Editing a minibinder against a Microvirga ribosomal subunit interface protein

This site asks a binder to satisfy several kinds of chemistry at once. On the ribosomal subunit interface protein from Microvirga, a strand edge offers backbone hydrogen bonds, but its side chains mix hydrophobic groups with both charges, and the helix beside it is rich in lysine and arginine.

Target sequence: MTLTRKPPIAVQSSTVELGTALPEYARTRVQQVAGKYFGDLSGAAVYFSREGASYRCTVNMQMGSLRIVTGEAVGPDCHRAFDGALGKAAKQLRRLKRALRDDKPFKLDKDALLREGLRGT

Starting binder, 68 residues: SVEELERKAEERIKEKLEEHFGVEVISVKAVLIDEESDGYDYEWEAKVIKNGKLITQKGLRFVDYNDQ

Here is the predicted structure of the unmutated complex.
Amino acid sequence: MTLTRKPPIAVQSSTVELGTALPEYARTRVQQVAGKYFGDLSGAAVYFSREGASYRCTVNMQMGSLRIVTGEAVGPDCHRAFDGALGKAAKQLRRLKRALRDDKPFKLDKDALLREGLRGT
Amino acid sequence: SVEELERKAEERIKEKLEEHFGVEVISVKAVLIDEESDGYDYEWEAKVIKNGKLITQKGLRFVDYNDQ
């Protein structure tokens, strides 16, 4: 019944060699951050690319069936870009956690979701 | 304007969903929810085709000023 106890965390790059240490670090940190806020990570994708003399990292986290949270950052190396991207994602997880605990989330409006469905056009 | 930012964010979110998740995105609605020193935060909802099924996906995303 708990056959998927380790959610898939993909670490990918274009034109950038990551080695083995950074992908392992990234997987560990993503799991730690997800566990801190929800514990229901169903999957994640970490993407690295070169951007001029800098590096960009995008961290996408699927939190159960509820939401995908995404952080992104640029840094002087992949490790720093990842830490920045993860920080942005963690901030979004904290927002989501607050919204789900409160009946009146800061920027989330249940009626907005209904209006979207009713407007249709 | 906020509307212009949201429309550009919707295009960015669509591109990234298709690129990173390999899904077909039918539509995206994004709402600006906060500003940071280096970009904007959005809540979004998308209708996507995943494994041949139309589903609604929701999310939260930071978009760097350089990507707007």

The binder pairs its third strand with the target edge around Ile68 and Thr70, while its first helix lies over the target's sheet. All structures and effects here are model predictions, untested by experiment. Each mutant is compared with the parent, the best design up to that point.

R12A shortens an arginine in the binder's first helix that forms a salt bridge with target Glu72, close to target Arg56. Following this edit, the target is predicted to be bound less well than by the parent. The mutant has no reliable placement on the target, so the salt bridge may be worth more than the nearby like charge costs. Arg12 stays.

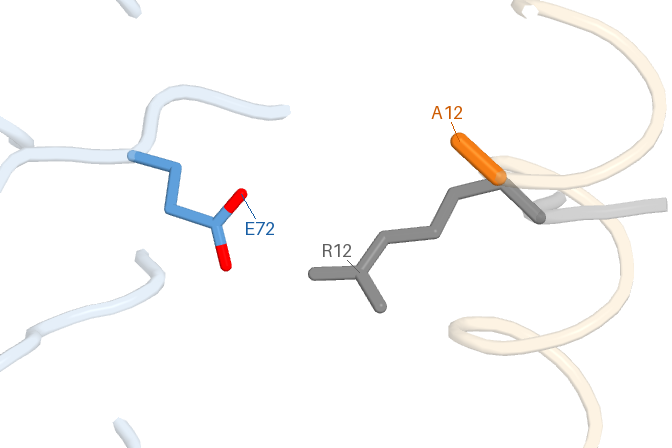
R12A near target Glu72, with the old side chain in gray, the new one in orange and the target in blue. In every panel, a dashed line is a polar contact in that particular model; some don't hold up in repeat predictions, and the text doesn't count them.

D67Y replaces a binder loop aspartate that pairs with target Arg56 but also lies near target Glu72. With this edit, affinity will probably increase. Tyrosine rests against Arg56 and hydrogen-bonds to target Glu51, and binder Phe62 gains contact with Glu72. A neutral, polar ring plausibly suits this patch of mixed charges because it avoids repelling the glutamates. The mutant becomes the parent.

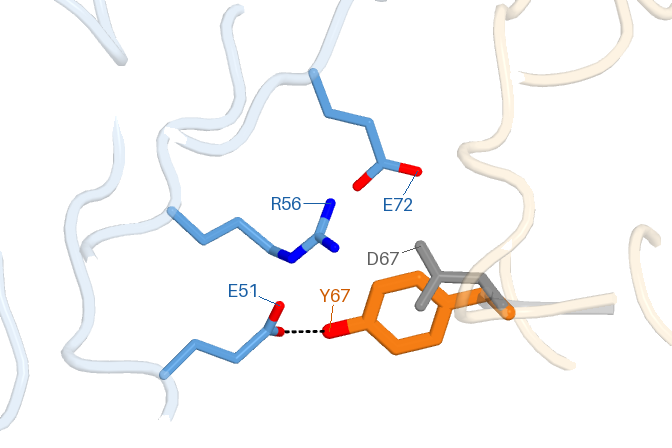
D67Y with target Glu51, Arg56 and Glu72.

D34K and V63P come together. Asp34, on the binder's first strand, bridges to target Lys91 and Arg95, while Val63, on the third, grazes target Glu72. Judged against the parent, the pair confers greatly diminished predicted binding. No dependable complex emerges. Lysine could repel the basic helix and proline could distort the pairing strand, but their effects cannot be separated. Both are dropped.

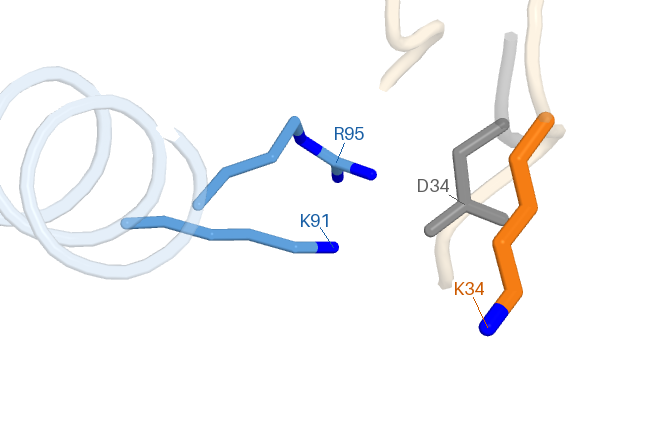
D34K, overlaid on the earlier design's pose, with target Lys91 and Arg95.

F62V shrinks a third-strand binder residue whose backbone pairs with target Thr70 and whose contacts include target Glu72 and Lys88. Following it, modelled binding is far weaker than the parent's. The mutant's position on the target is uncertain. Valine is a good strand former, so the likelier trouble is the missing ring, which spans the space between the target's strand and helix. Phe62 is kept.

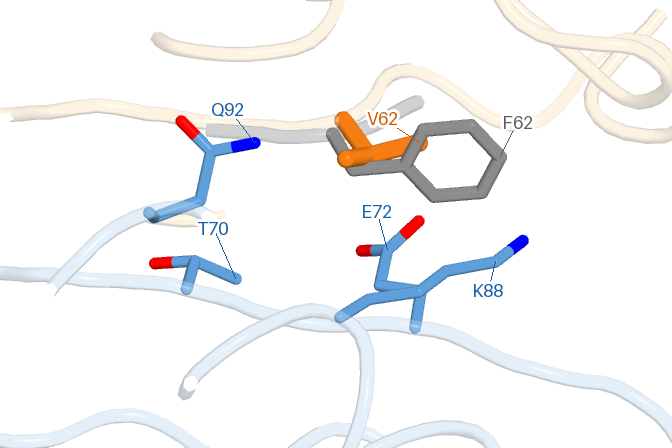
F62V with target Thr70, Glu72, Lys88 and Gln92.

K16Q changes a binder helix lysine with no persistent target contact. Alongside it, D41R reverses a second-strand charge that pairs with target Lys91 and Arg95 and hydrogen-bonds to Gln92. With both edits, affinity will probably rise. Gln16 brushes target Thr58, Asn60, Thr70 and Glu72. Arg41 keeps the Gln92 bond and lies along Gln92 and Arg95, despite the like charge.

Elsewhere in the binder, Arg12 gains a hydrogen bond to target Thr58, Glu36 pairs with Arg95 and Asp38 makes a backbone hydrogen bond with Lys88, while Asp34 loses its salt bridges and Ile33 leaves Arg95. Added packing and reshuffled charge pairs may explain the gain, though neither edit can be credited alone. Both enter the parent.

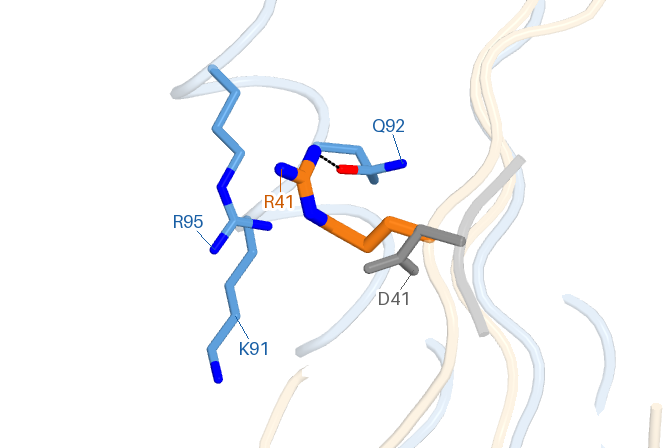
D41R with target Lys91, Gln92 and Arg95.

D64T alters the binder loop just past the third strand. Asp64 pairs its backbone with target Glu72, contacts Ala73, hydrogen-bonds to the Val74 backbone and forms a salt bridge with Lys88. Judged against the parent, the edit confers essentially no change in computed binding. Threonine stays against Glu72 and Ala73 without the salt bridge, and binder Glu36 picks up Lys88, which may compensate. The charge at position 64 therefore seems dispensable, but the parent keeps Asp64.

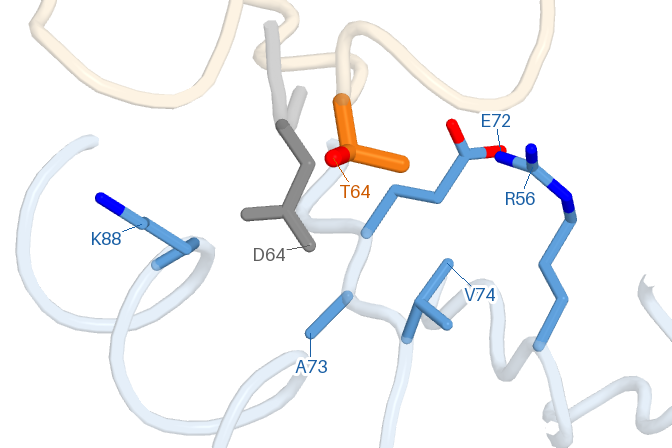
D64T with target Glu72, Ala73, Val74 and Lys88.

Y67D restores the original aspartate in place of a binder tyrosine that now rests on target Val74. Following the reversal, the target is expected to be held less tightly. Aspartate regains the salt bridge with target Arg56 but sits near Glu51 and Glu72, and distant contacts with target residues 106 to 108 loosen. One favorable charge pair apparently cannot repay the acidic surroundings and the lost ring. Tyr67 remains.

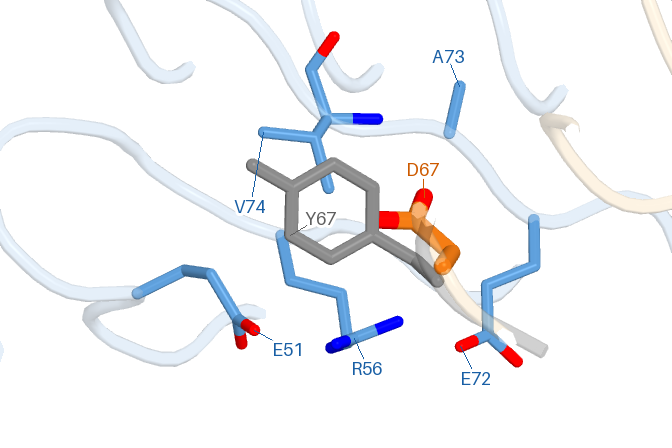
Y67D with target Glu51, Arg56, Glu72 and Val74.

V63M lengthens the binder's third-strand valine, which sits against target Glu72. Affinity will probably fall sharply. Methionine only skims Glu72, and binder Asp38 loses its bonds to target Lys88 and Lys91 as Glu36 switches to those lysines from Arg95. A branched valine may hold the strand in shape better than flexible methionine does, which could also apply to the earlier proline. The edit is discarded.

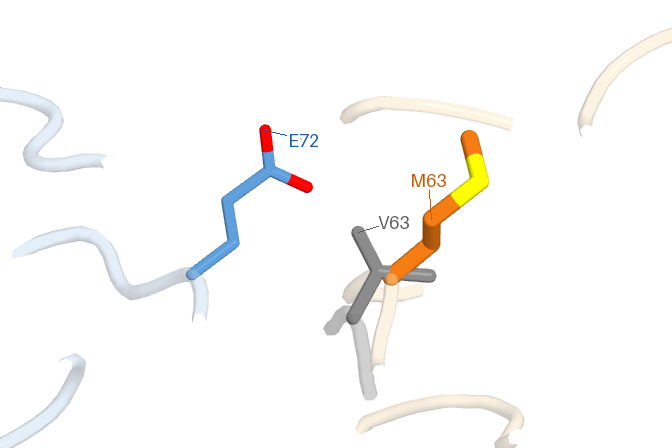
V63M near target Glu72, with the old binder overlaid on the new pose.

F21E puts a carboxylate in the binder helix where a ring touches target Asn60 and Ile68. Relative to the parent, it confers diminished predicted binding. Glutamate finds no lasting partner, and neighboring binder His20 lets go of target Tyr47 and Asn60. The ring probably seats this end of the helix on a largely uncharged surface that offers an acid little. Phe21 stays.

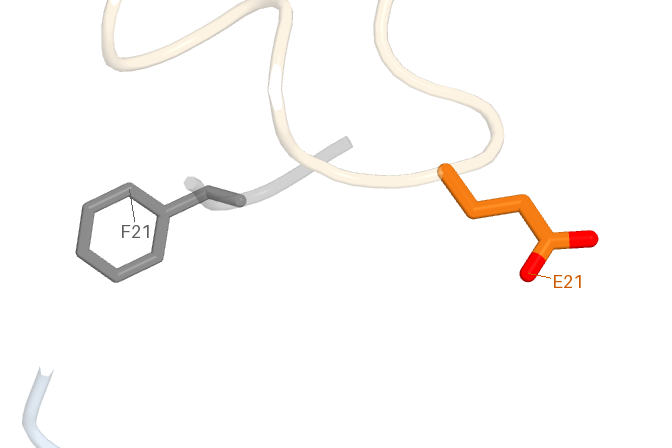
F21E, with the old binder overlaid on the new pose and no target residue near enough to draw.

Q16N and H20W both fall in the binder helix. Gln16 lightly meets the target's sheet, while His20 leans on target Tyr47 and hydrogen-bonds to Asn60. Following these edits, the target is predicted to be bound about as well as by the parent. Asn16 remains peripheral. Tryptophan spreads over target Gly43, Ala44, Ala45, Asn60, Met61 and Ile68 and makes a backbone hydrogen bond with Tyr47, but the Asn60 bond goes, as does binder Phe21's contact there. Gains and losses may cancel, and neither edit is adopted.

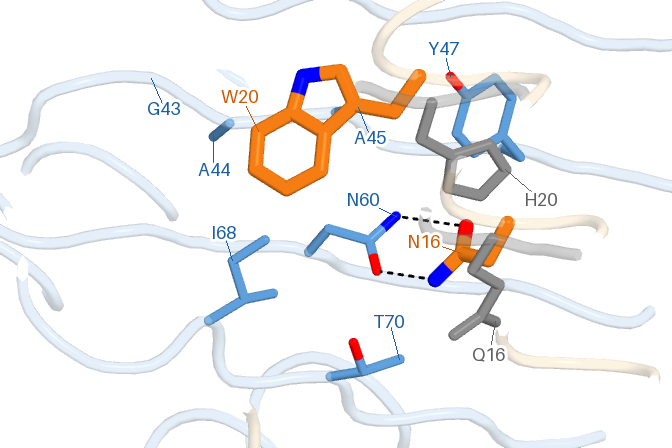
H20W and Q16N with target Gly43, Ala44, Ala45, Tyr47, Asn60, Ile68 and Thr70.

E45Q neutralizes a glutamate on the binder's second strand that lies near target Asp109. Affinity will probably stay put. Glutamine removes the like-charge pairing and touches target Leu108, so that repulsion was perhaps mild, as it can be where water screens the charges. The parent retains Glu45.

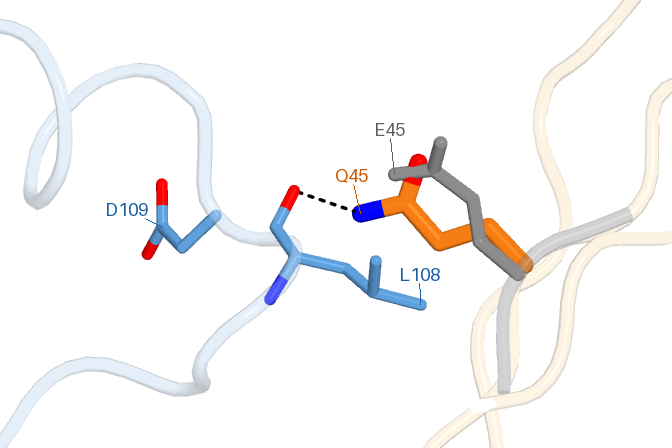
E45Q with target Leu108 and Asp109.

R61L replaces a third-strand binder arginine that lies on target Thr70, pairs with Glu72 and makes a backbone hydrogen bond with Gln92. Judged against the parent, it confers weaker modelled binding. Leucine preserves the Thr70 and Gln92 contacts but cannot form the salt bridge, and contacts with target Lys107 and Leu108 also fade. Hydrophobic packing alone seems insufficient here, so Arg61 is kept.

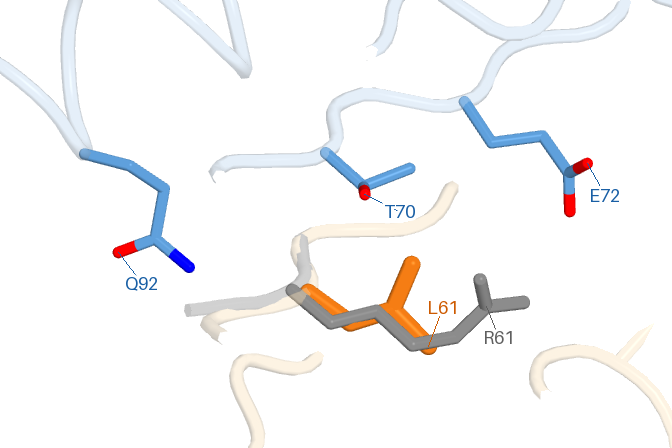
R61L with target Thr70, Glu72 and Gln92.

D64E adds a methylene to the binder aspartate that meets target Glu72, Ala73, Val74 and Lys88. Following this edit, the target is expected to be bound less well. Glutamate keeps the contacts along the strand, yet lies against Lys88 without forming the salt bridge. Since threonine tolerated losing that bridge, the extra length is a likelier cause. The edit is set aside.

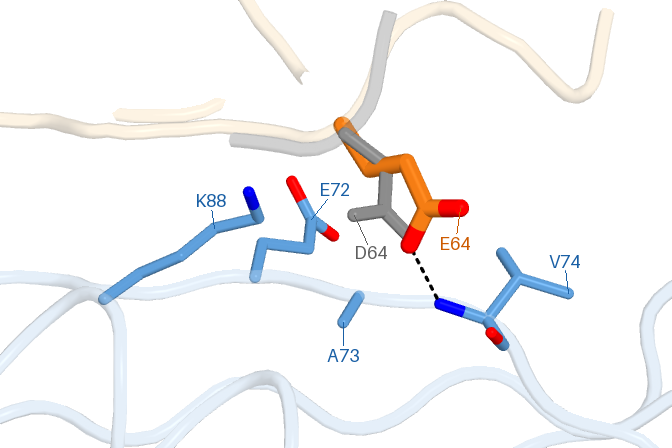
D64E with target Glu72, Ala73, Val74 and Lys88.

R12D reverses the charge of the binder arginine near target Arg56, which now bonds to both Thr58 and Glu72. Affinity will probably decrease. Aspartate makes no sustained contact, even with Arg56, and binder His20 loses its bond to target Asn60. As with alanine, the helix appears to miss a long, positive hydrogen-bond donor. Arg12 remains.

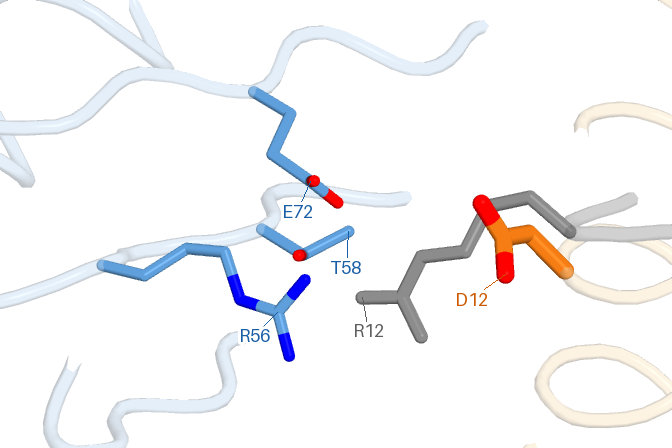
R12D with target Arg56, Thr58 and Glu72.

R12Y offers an aromatic ring in place of that same binder arginine and its bonds to target Thr58 and Glu72. Compared with the parent, it confers greatly reduced predicted binding. No trustworthy binding arrangement is found. Size and a hydroxyl apparently cannot substitute for the charged guanidinium, and the edit is dropped.

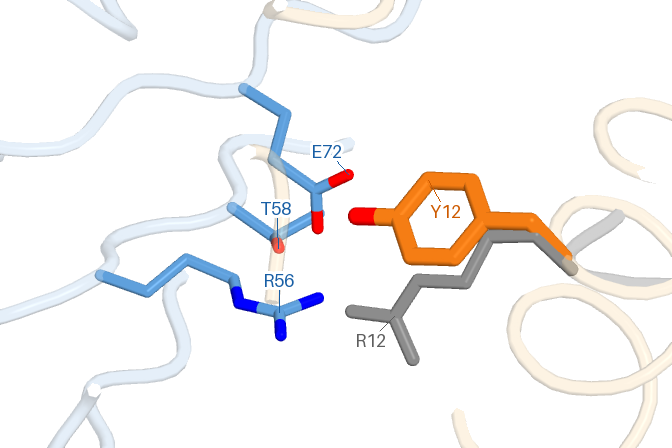
R12Y, overlaid on the earlier design's pose, with target Arg56, Thr58 and Glu72.

D64Y enlarges the binder aspartate lying between target Lys88 and the strand at Glu72 to Val74. Following it, computed binding is far weaker than the parent's. Tyrosine contacts Glu72, Ala73 and Val74, but binder Arg12, His20 and Asp38 lose hydrogen bonds. Those bonds also vanished with threonine at no clear cost, so the contacts do not explain the drop. Across the variants here, greater size best tracks the penalty. Asp64 stays.

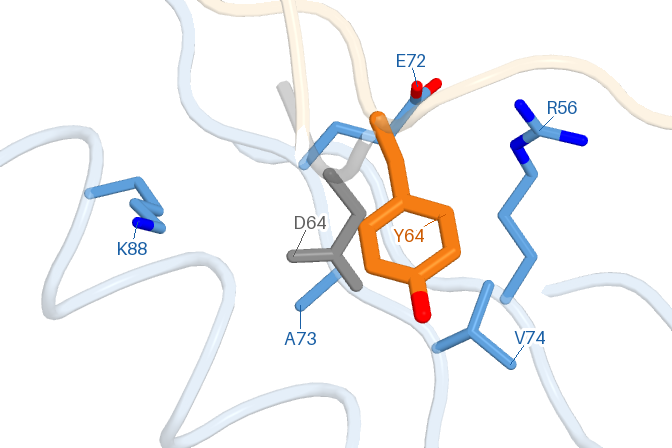
D64Y with target Glu72, Ala73, Val74 and Lys88.

R61M and F62V change neighbors on the binder's third strand. Arg61 contacts target Thr70, Glu72 and Gln92, while Phe62 pairs its backbone with Thr70 and Glu72 and lies against Lys88, Lys91 and Gln92. With both edits, affinity will probably drop steeply. The binder shifts, methionine retains only Thr70, and valine keeps the backbone pairing but no longer reaches Lys91. F62V alone was already very costly, so methionine's share is unknown. Neither is kept.

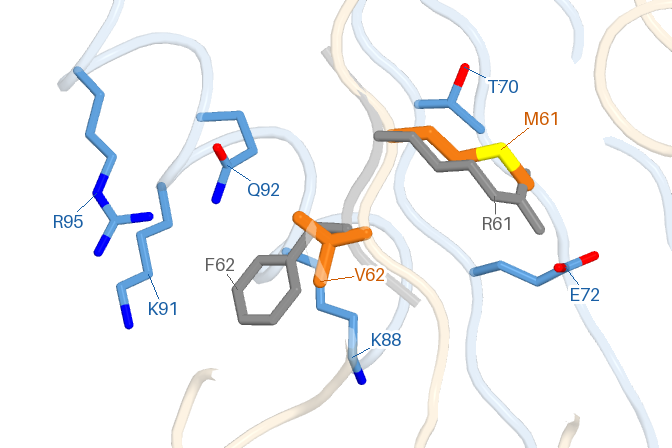
F62V and R61M with target Thr70, Glu72, Lys88, Lys91, Gln92 and Arg95.

L32R and E43R add arginines to the binder's first and second strands. Leu32 just reaches target Lys107, while Glu43 lies against Phe106 and Lys107 and hydrogen-bonds to the Lys107 backbone. Judged against the parent, the pair confers much poorer predicted binding. The complex cannot be placed with any certainty. Added positive charge near target Lys107 and Arg67 may be responsible, though neither edit is isolated. Both are discarded.

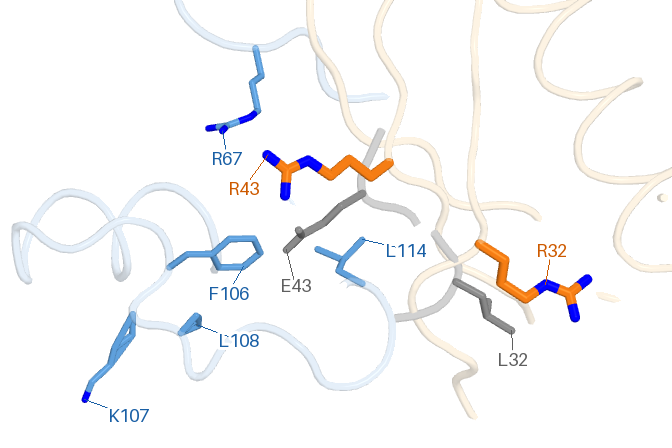
E43R and L32R with target Arg67, Phe106, Lys107, Leu108 and Leu114.

The best design overall carries K16Q, D41R and D67Y. It is predicted to bind far better than the starting design, with a confidently modelled interface.

Final binder: SVEELERKAEERIKEQLEEHFGVEVISVKAVLIDEESDGYRYEWEAKVIKNGKLITQKGLRFVDYNYQ

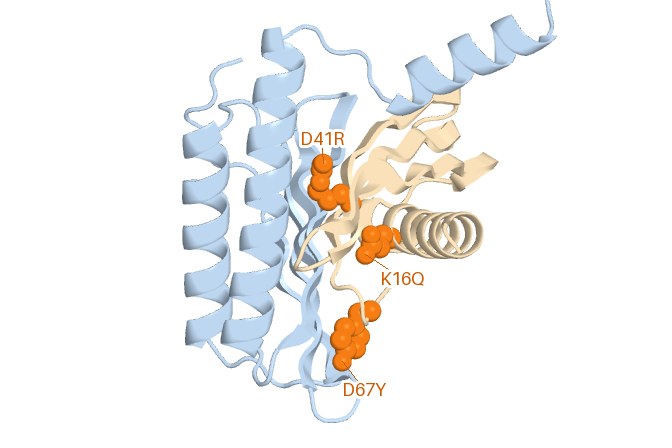
The final complex, with the target in pale blue, the binder in pale orange and the side chains that differ from the start as orange spheres.

For this target, the predictions favor a binder strand, residues 58 to 64, paired with the target backbone at Ile68, Thr70 and Glu72. Along it they favor arginine at 61 for target Glu72, phenylalanine at 62 against the target helix, valine at 63, and a compact aspartate or threonine at 64. In the binder helix, they favor arginine at 12 for target Thr58 and Glu72, and a hydrophobic ring at 21 over target Ile68. Binder position 67 does better with tyrosine than aspartate beside the target's glutamates. Gln16 and Arg41 are favored as a pair, so a basic target helix does not call for an acid at every facing position.

The predictions argue against removing the positive charge at binder position 12 or 61, shrinking 62, lengthening 63 or 64, placing an acid at 21 or 67, or introducing arginines at 32 and 43 together.